# Tuning a nanobody against a MarR-type protein

The target is an HTH marR-type domain-containing protein from Chloroflexota.

Target sequence: MVAACVCLNLRKMSRTITQMYDDALKPSGLRSTQLPVLVTLVSNGPMTVSRMADDLVMDRTSLSRLLRPLVTRGLIRMTPGADRRTRELSITPRGRESVVAAIPMWDTIQNEVLARLGQRRWRDLSDSLSVAAAFGR

Starting nanobody, numbered sequentially along its chain: EVQLVESGGGVVQPGGSLRLSCVASRITSSMLVMAWYRQTPGNQRDWLATILDDGTTKYADSVKGRFTVSRDNAKNTVYLQMNSLRPEDTALYYCRDLISNYWGQGTLVTVSS

Predicted complex (target, then binder):
Amino acid sequence: MVAACVCLNLRKMSRTITQMYDDALKPSGLRSTQLPVLVTLVSNGPMTVSRMADDLVMDRTSLSRLLRPLVTRGLIRMTPGADRRTRELSITPRGRESVVAAIPMWDTIQNEVLARLGQRRWRDLSDSLSVAAAFGR
Amino acid sequence: EVQLVESGGGVVQPGGSLRLSCVASRITSSMLVMAWYRQTPGNQRDWLATILDDGTTKYADSVKGRFTVSRDNAKNTVYLQMNSLRPEDTALYYCRDLISNYWGQGTLVTVSS
Repeated sequence: MVAACVCLNLRKMSRTITQMYDDALKPSGLRSTQLPVLVTLVSNGPMTVSRMADDLVMDRTSLSRLLRPLVTRGLIRMTPGADRRTRELSITPRGRESVVAAIPMWDTIQNEVLARLGQRRWRDLSDSLSVAAAFGR
Repeated sequence: EVQLVESGGGVVQPGGSLRLSCVASRITSSMLVMAWYRQTPGNQRDWLATILDDGTTKYADSVKGRFTVSRDNAKNTVYLQMNSLRPEDTALYYCRDLISNYWGQGTLVTVSS
């Protein structure tokens, strides 16, 4: 019964992988959940919190909690948007330095995880993840 | 589709210099996060340096002070200036667009006495 539960197995996998990436990223000062935020801002430029929440498939409350340490550390800047209810996010120079510092550490753990899975298993898993990610749309 | 083309590799004596180029032709990505890697036979590709669109850079300890990455956005080109080359720098050198995960074909650098 437990071995067949999709939700439990995805949570176990997520926690295991997250810990591995967090450990590898530790020298950069970033957690695995923070790096995607910074990379998104490098890729897209300034954007609203709403747009970021949609892109990361997060509710706004969870994203706000995630963003707070990044603002406090000066890695991102949050300013009022055009609408008073919106906030605009932008990456700072310090945030950009954190991204470049994290890249080789991310590559190292990415390569380790892919080597353990093997290319075939990763391809199958990636395809399944893409299908499942669409369920919430 | 060919997105990144490296050039400038060759044979050089220890202590010499080479300048590698990575040209993005028909790139749909922004070239926002570009990096250089190298690979010796039987090993994983090693990260060397990263450059962001605003010129922010970071280098691996093994090449810091000897290698300089730069960019010319008007030419869609990233450069790797390699100075004080050593035999252990002999490798196939790749550029990579980290956002789109495109790699070039690689250019060979041989440092031999």

All structures and binding outcomes described here are computed, not measured.

## CDR2, CDR3 and the target helices

Q: Binder T56, in CDR2, rests against target E97 and V100. What does T56->A do?

A: Predicted affinity decreases sharply, and the starting design remains the reference. The variant has no reliable modelled placement on the target. Alanine lacks threonine's hydroxyl and branching methyl, so either or both may matter.

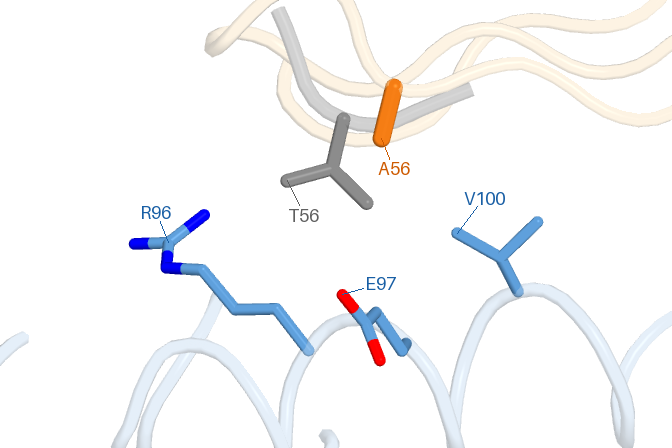
T56->A near target R96, E97 and V100, with the old side chain in gray, the new one in orange and target residues in blue. The close-ups each come from a single predicted structure, whose polar contacts are dashed; some don't hold up in repeat predictions, and the text doesn't count them.

Q: In CDR3, binder I99 lies against target S43. How does I99->V fare?

A: It is a poorer predicted binder and is set aside. Valine only grazes S43. It keeps isoleucine's branched, nonpolar character but is one carbon smaller, which probably costs it the reach to pack well.

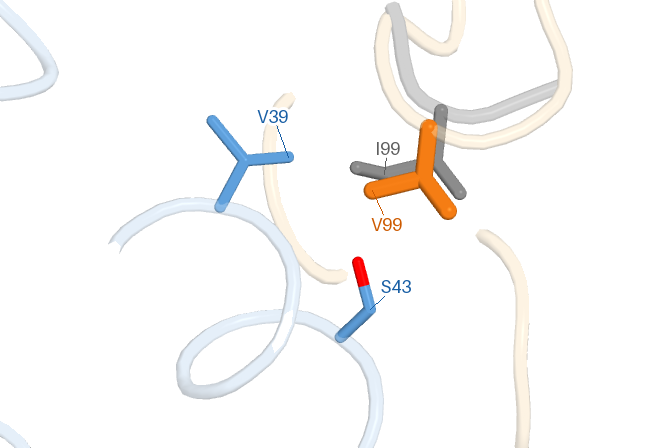
I99->V beside target V39 and S43.

Q: What if I99->D puts an acid at that same contact with target S43?

A: The predicted loss is large, so isoleucine stays. No dependable binding arrangement emerges. Aspartate likely gives up the nonpolar contact while adding a charge that is costly to shield from water.

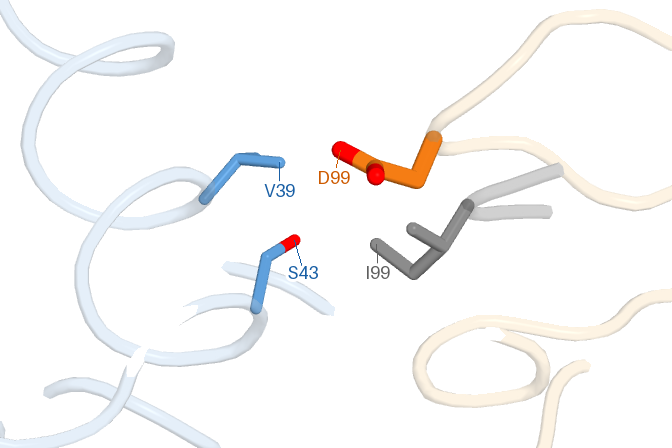
I99->D with target V39 and S43.

Q: Binder L52, in CDR2, contacts target R96 and V100. What follows from L52->R?

A: The mutation is predicted to impair binding and is not kept. Arginine still meets V100 but leaves target R96, and the nanobody shifts. Binder L32 moves from target V42 and S43 to target R96 and V100, binder V33 also reaches V100, and binder W47 loses target P104. Repulsion between the two arginines may drive this rearrangement.

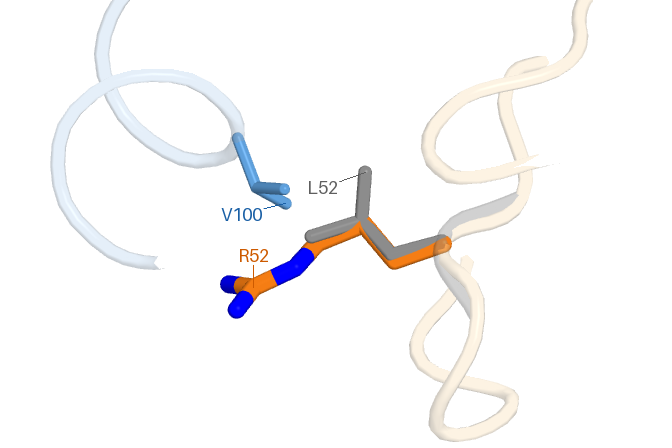
L52->R near target V100, with the old binder overlaid on the new pose.

Q: Next door, binder D53 forms a salt bridge with target R96. What is the effect of D53->S?

A: Predicted affinity decreases greatly, and aspartate is retained. The variant cannot be placed with confidence. Serine can form hydrogen bonds but carries no charge, which suggests that the charge pairing itself is important.

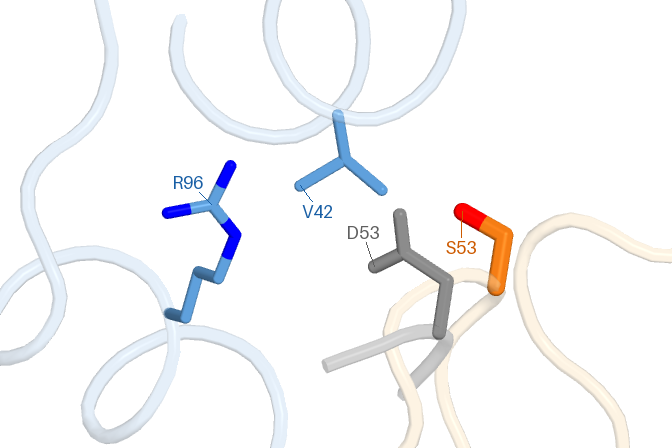
D53->S alongside target V42 and R96.

Q: Binder K58, in CDR2, lies across target V100 and A101. How does K58->L compare?

A: It is a much poorer predicted binder, leaving the reference unchanged. The complex has no well-defined predicted geometry. Although both target residues are nonpolar, leucine's branched bulk may fit badly where a slender, flexible chain with a water-friendly tip is accommodated.

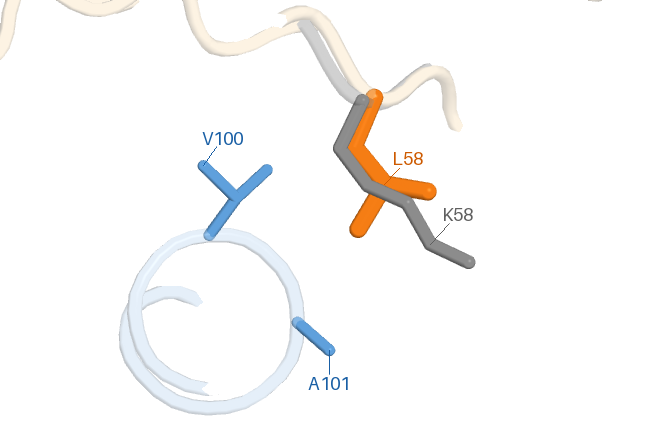
K58->L next to target V100 and A101.

Q: T56->S keeps a hydroxyl where the binder's threonine meets target E97 and V100. What happens?

A: This is predicted to impair binding severely, so threonine stays. As with alanine, no trustworthy pose is found. A hydroxyl alone is apparently insufficient, and the methyl group missing from both variants probably supplies packing or steadies the local shape.

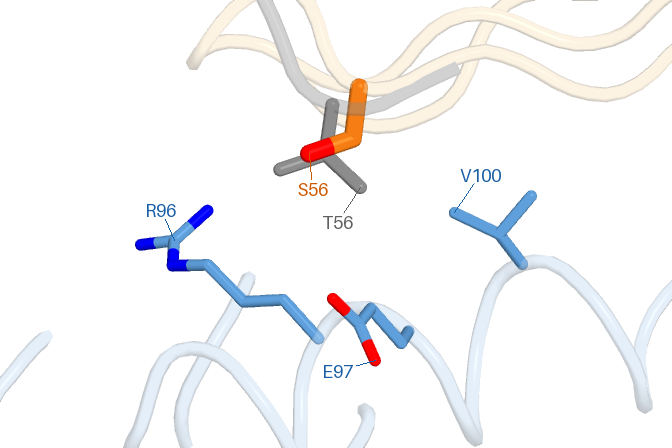
T56->S with target R96, E97 and V100.

Q: L52->M swaps the binder leucine on target R96 and V100 for an unbranched side chain. How does it fare?

A: Predicted affinity is essentially unchanged, and the reference keeps leucine. Methionine preserves both contacts and also reaches target V42. A nonpolar chain of similar volume seems to serve equally well, and the added contact brings no evident benefit.

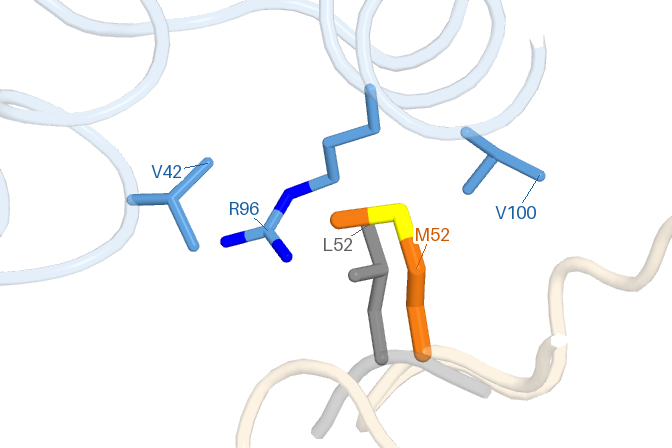
L52->M among target V42, R96 and V100.

Q: What about L52->Y, which brings an aromatic ring to the same spot on target R96 and V100?

A: The result is a large predicted loss, and the variant is dropped. Its position on the target is uncertain. The broad, rigid ring may be too much for a space that accepts leucine or methionine.

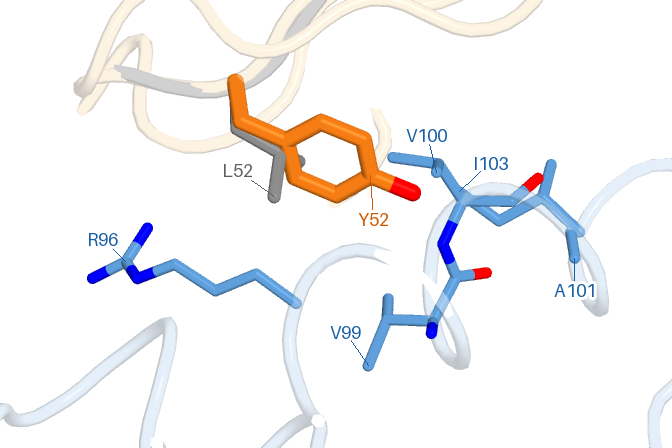
L52->Y overlaid on the reference pose, near target R96, V100 and I103.

Q: Binder D54, in CDR2, both leans on target R96 and forms a salt bridge with it. What does D54->W do?

A: Predicted affinity decreases steeply, so aspartate remains. No convincing complex is modelled. Tryptophan can stack on arginine in other settings, but here the lost charge, the added bulk or both probably outweigh that possibility.

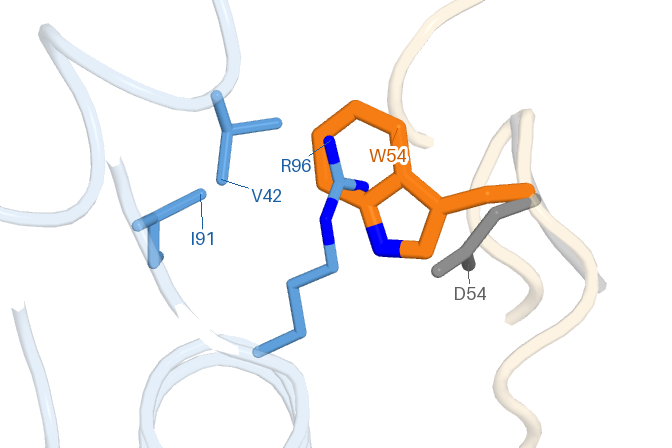
D54->W overlaid on the reference pose, with target V42, I91 and R96.

## CDR1 and the contact with target D107

Q: Binder S30, in CDR1, has no consistent contact with the target. What comes of S30->R?

A: Predicted affinity increases, and this variant becomes the reference. The arginine only brushes target S43. Elsewhere, binder T56 gains contact with target R96, while binder L32 loses target V42. The longer side chain may help by reaching the target's surface, but these contacts do not clearly explain the gain.

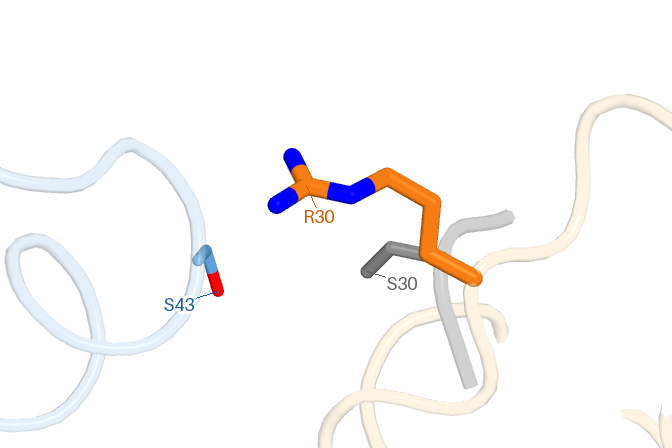
S30->R near target S43.

Q: The binder has its own R96, in CDR3, which forms a salt bridge with target D107. How does R96->F compare with the reference?

A: It is a poorer predicted binder and is not carried forward. Phenylalanine makes no lasting target contact, although binder L98 picks up target W106. That new packing apparently fails to make up for the lost charge pair.

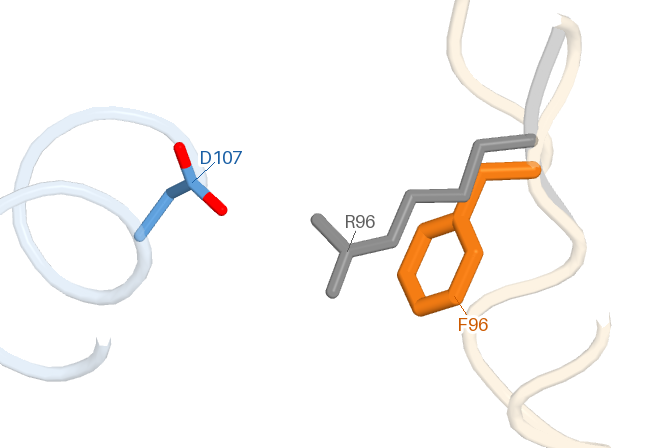
Binder R96->F beside target D107.

## Around target V100 and V42

Q: K58->N shortens the binder side chain that lies on target V100 and A101. What is the result?

A: The mutation is predicted to improve binding and joins R30 in the reference. Asparagine gives up A101 but stays against V100 and hydrogen-bonds to its backbone. A compact, neutral, polar group seems to fit beside this helix better than lysine or leucine, though the contributions of size, charge and the new bond are not separated here.

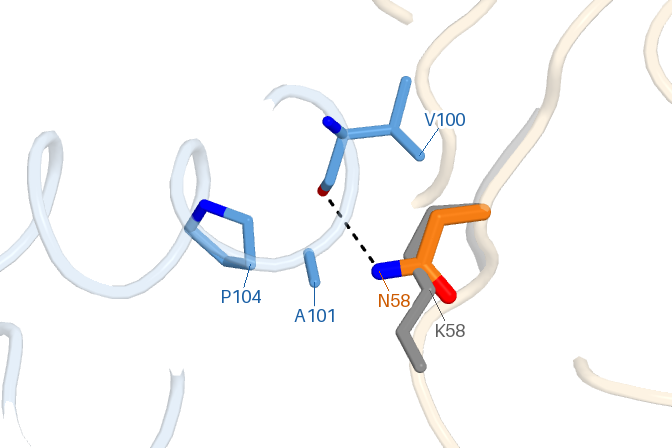
K58->N with target V100, A101 and P104.

Q: Binder L32, in CDR1, now touches only target S43. What does L32->P do?

A: It gives a predicted gain, and the reference now carries R30, P32 and N58. Proline sits against both target V42 and S43, and binder R30 gains a hydrogen bond to the backbone of V42. Because its ring restricts the backbone, proline may hold CDR1 in a shape that suits both binder residues.

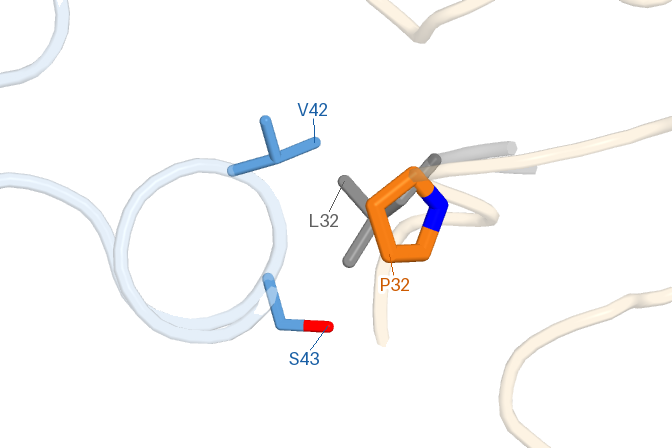
L32->P next to target V42 and S43.

Q: In this reference, binder L52 contacts target V42, R96 and V100. How does L52->D fare?

A: It is a far poorer predicted binder, so leucine stays. No reliable pose results. An acid might seem a natural partner for target R96, but this position also faces two valines, where losing hydrophobic packing and burying a charge are likely to be costly.

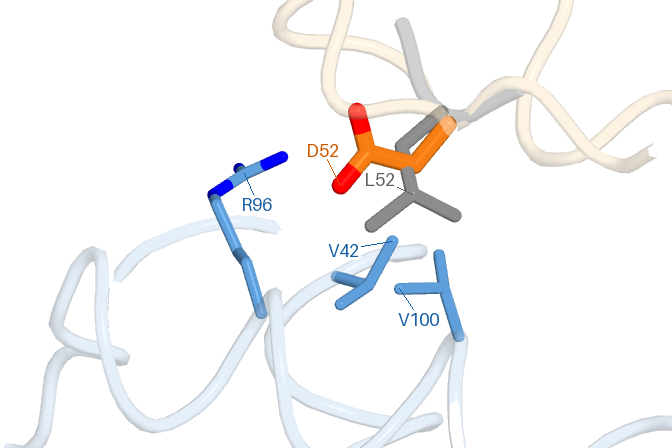
L52->D overlaid on the reference pose, among target V42, R96 and V100.

Q: Binder N58 touches target V100 and hydrogen-bonds to its backbone. What happens when N58->G removes the side chain?

A: Predicted affinity holds about level, and the reference keeps asparagine. Glycine hardly reaches V100, and binder T56 loses its contact there, while binder T50 gains contacts with target V100 and I103. The hydrogen bond thus appears dispensable, perhaps because T50 compensates or because low bulk is what matters most at position 58.

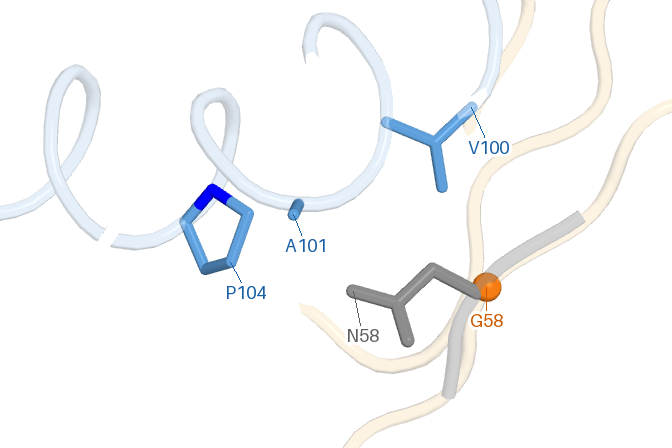
N58->G near target V100, A101 and P104.

Q: N58->F instead replaces the binder asparagine on target V100 with an aromatic ring. What is the effect?

A: Predicted affinity decreases sharply, and the variant is rejected. Phenylalanine contacts target E97 and V100, and the nanobody shifts. Binder T50 gains V100, but binder R30 loses its hydrogen bonds to the backbone of target V42 and S43, and binder Y37 no longer packs against target D107. Making room for the ring probably disturbs these distant contacts, in keeping with leucine's poor showing at this position.

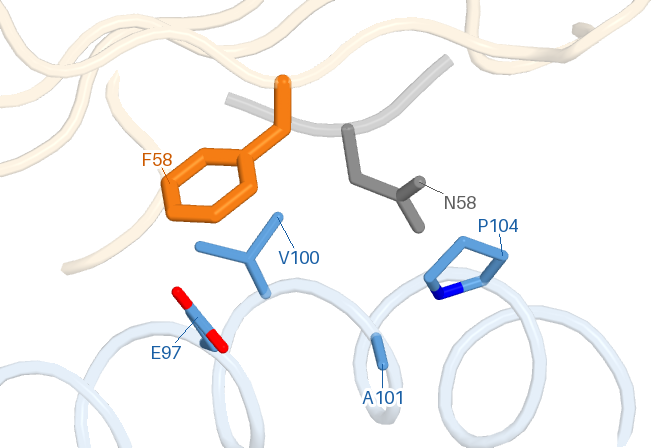
N58->F with target E97, V100, A101 and P104.

## The whole interface

The best design overall is S30->R + L32->P + K58->N. It is a far better predicted binder than the starting nanobody, and its interface is modelled with confidence.

Final sequence: EVQLVESGGGVVQPGGSLRLSCVASRITSRMPVMAWYRQTPGNQRDWLATILDDGTTNYADSVKGRFTVSRDNAKNTVYLQMNSLRPEDTALYYCRDLISNYWGQGTLVTVSS

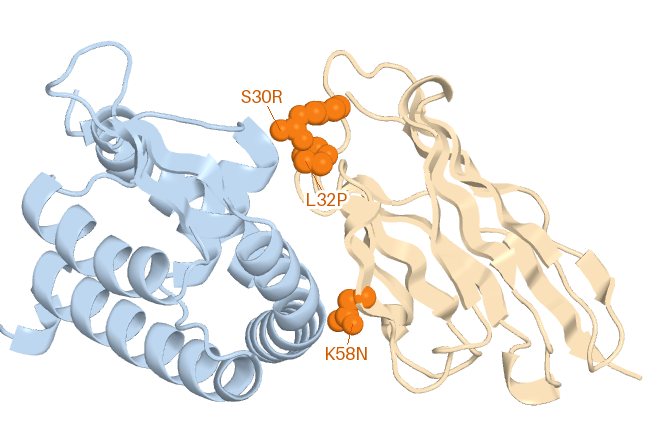
The final complex, with the target in pale blue, the binder in pale orange and the side chains that differ from the start as orange spheres.

The predictions favor a closely fitted CDR2 on the helix bearing target R96 and V100. Binder D53 and D54 supply negative charge for that arginine. Binder position 52 suits a medium-sized nonpolar residue, leucine or methionine, and position 56 prefers threonine to alanine or serine. Position 58 does best with little bulk, as asparagine or glycine.

At target V42 and S43, the predictions favor binder P32 for packing and R30 for hydrogen bonds to the target backbone. Isoleucine is the best residue tried at binder position 99, although it is not among the final design's steady contacts. At target D107, they favor keeping the salt bridge from binder R96. Binder Y37, W47 and L98 contact target D107, P104 and I103 respectively, but no variant tests their importance.

The changes to avoid, by these predictions, are removing the binder's salt bridges, trimming T56 or I99, placing a charge or an aromatic ring at position 52, an acid at 99, or a bulky hydrophobic side chain at 58.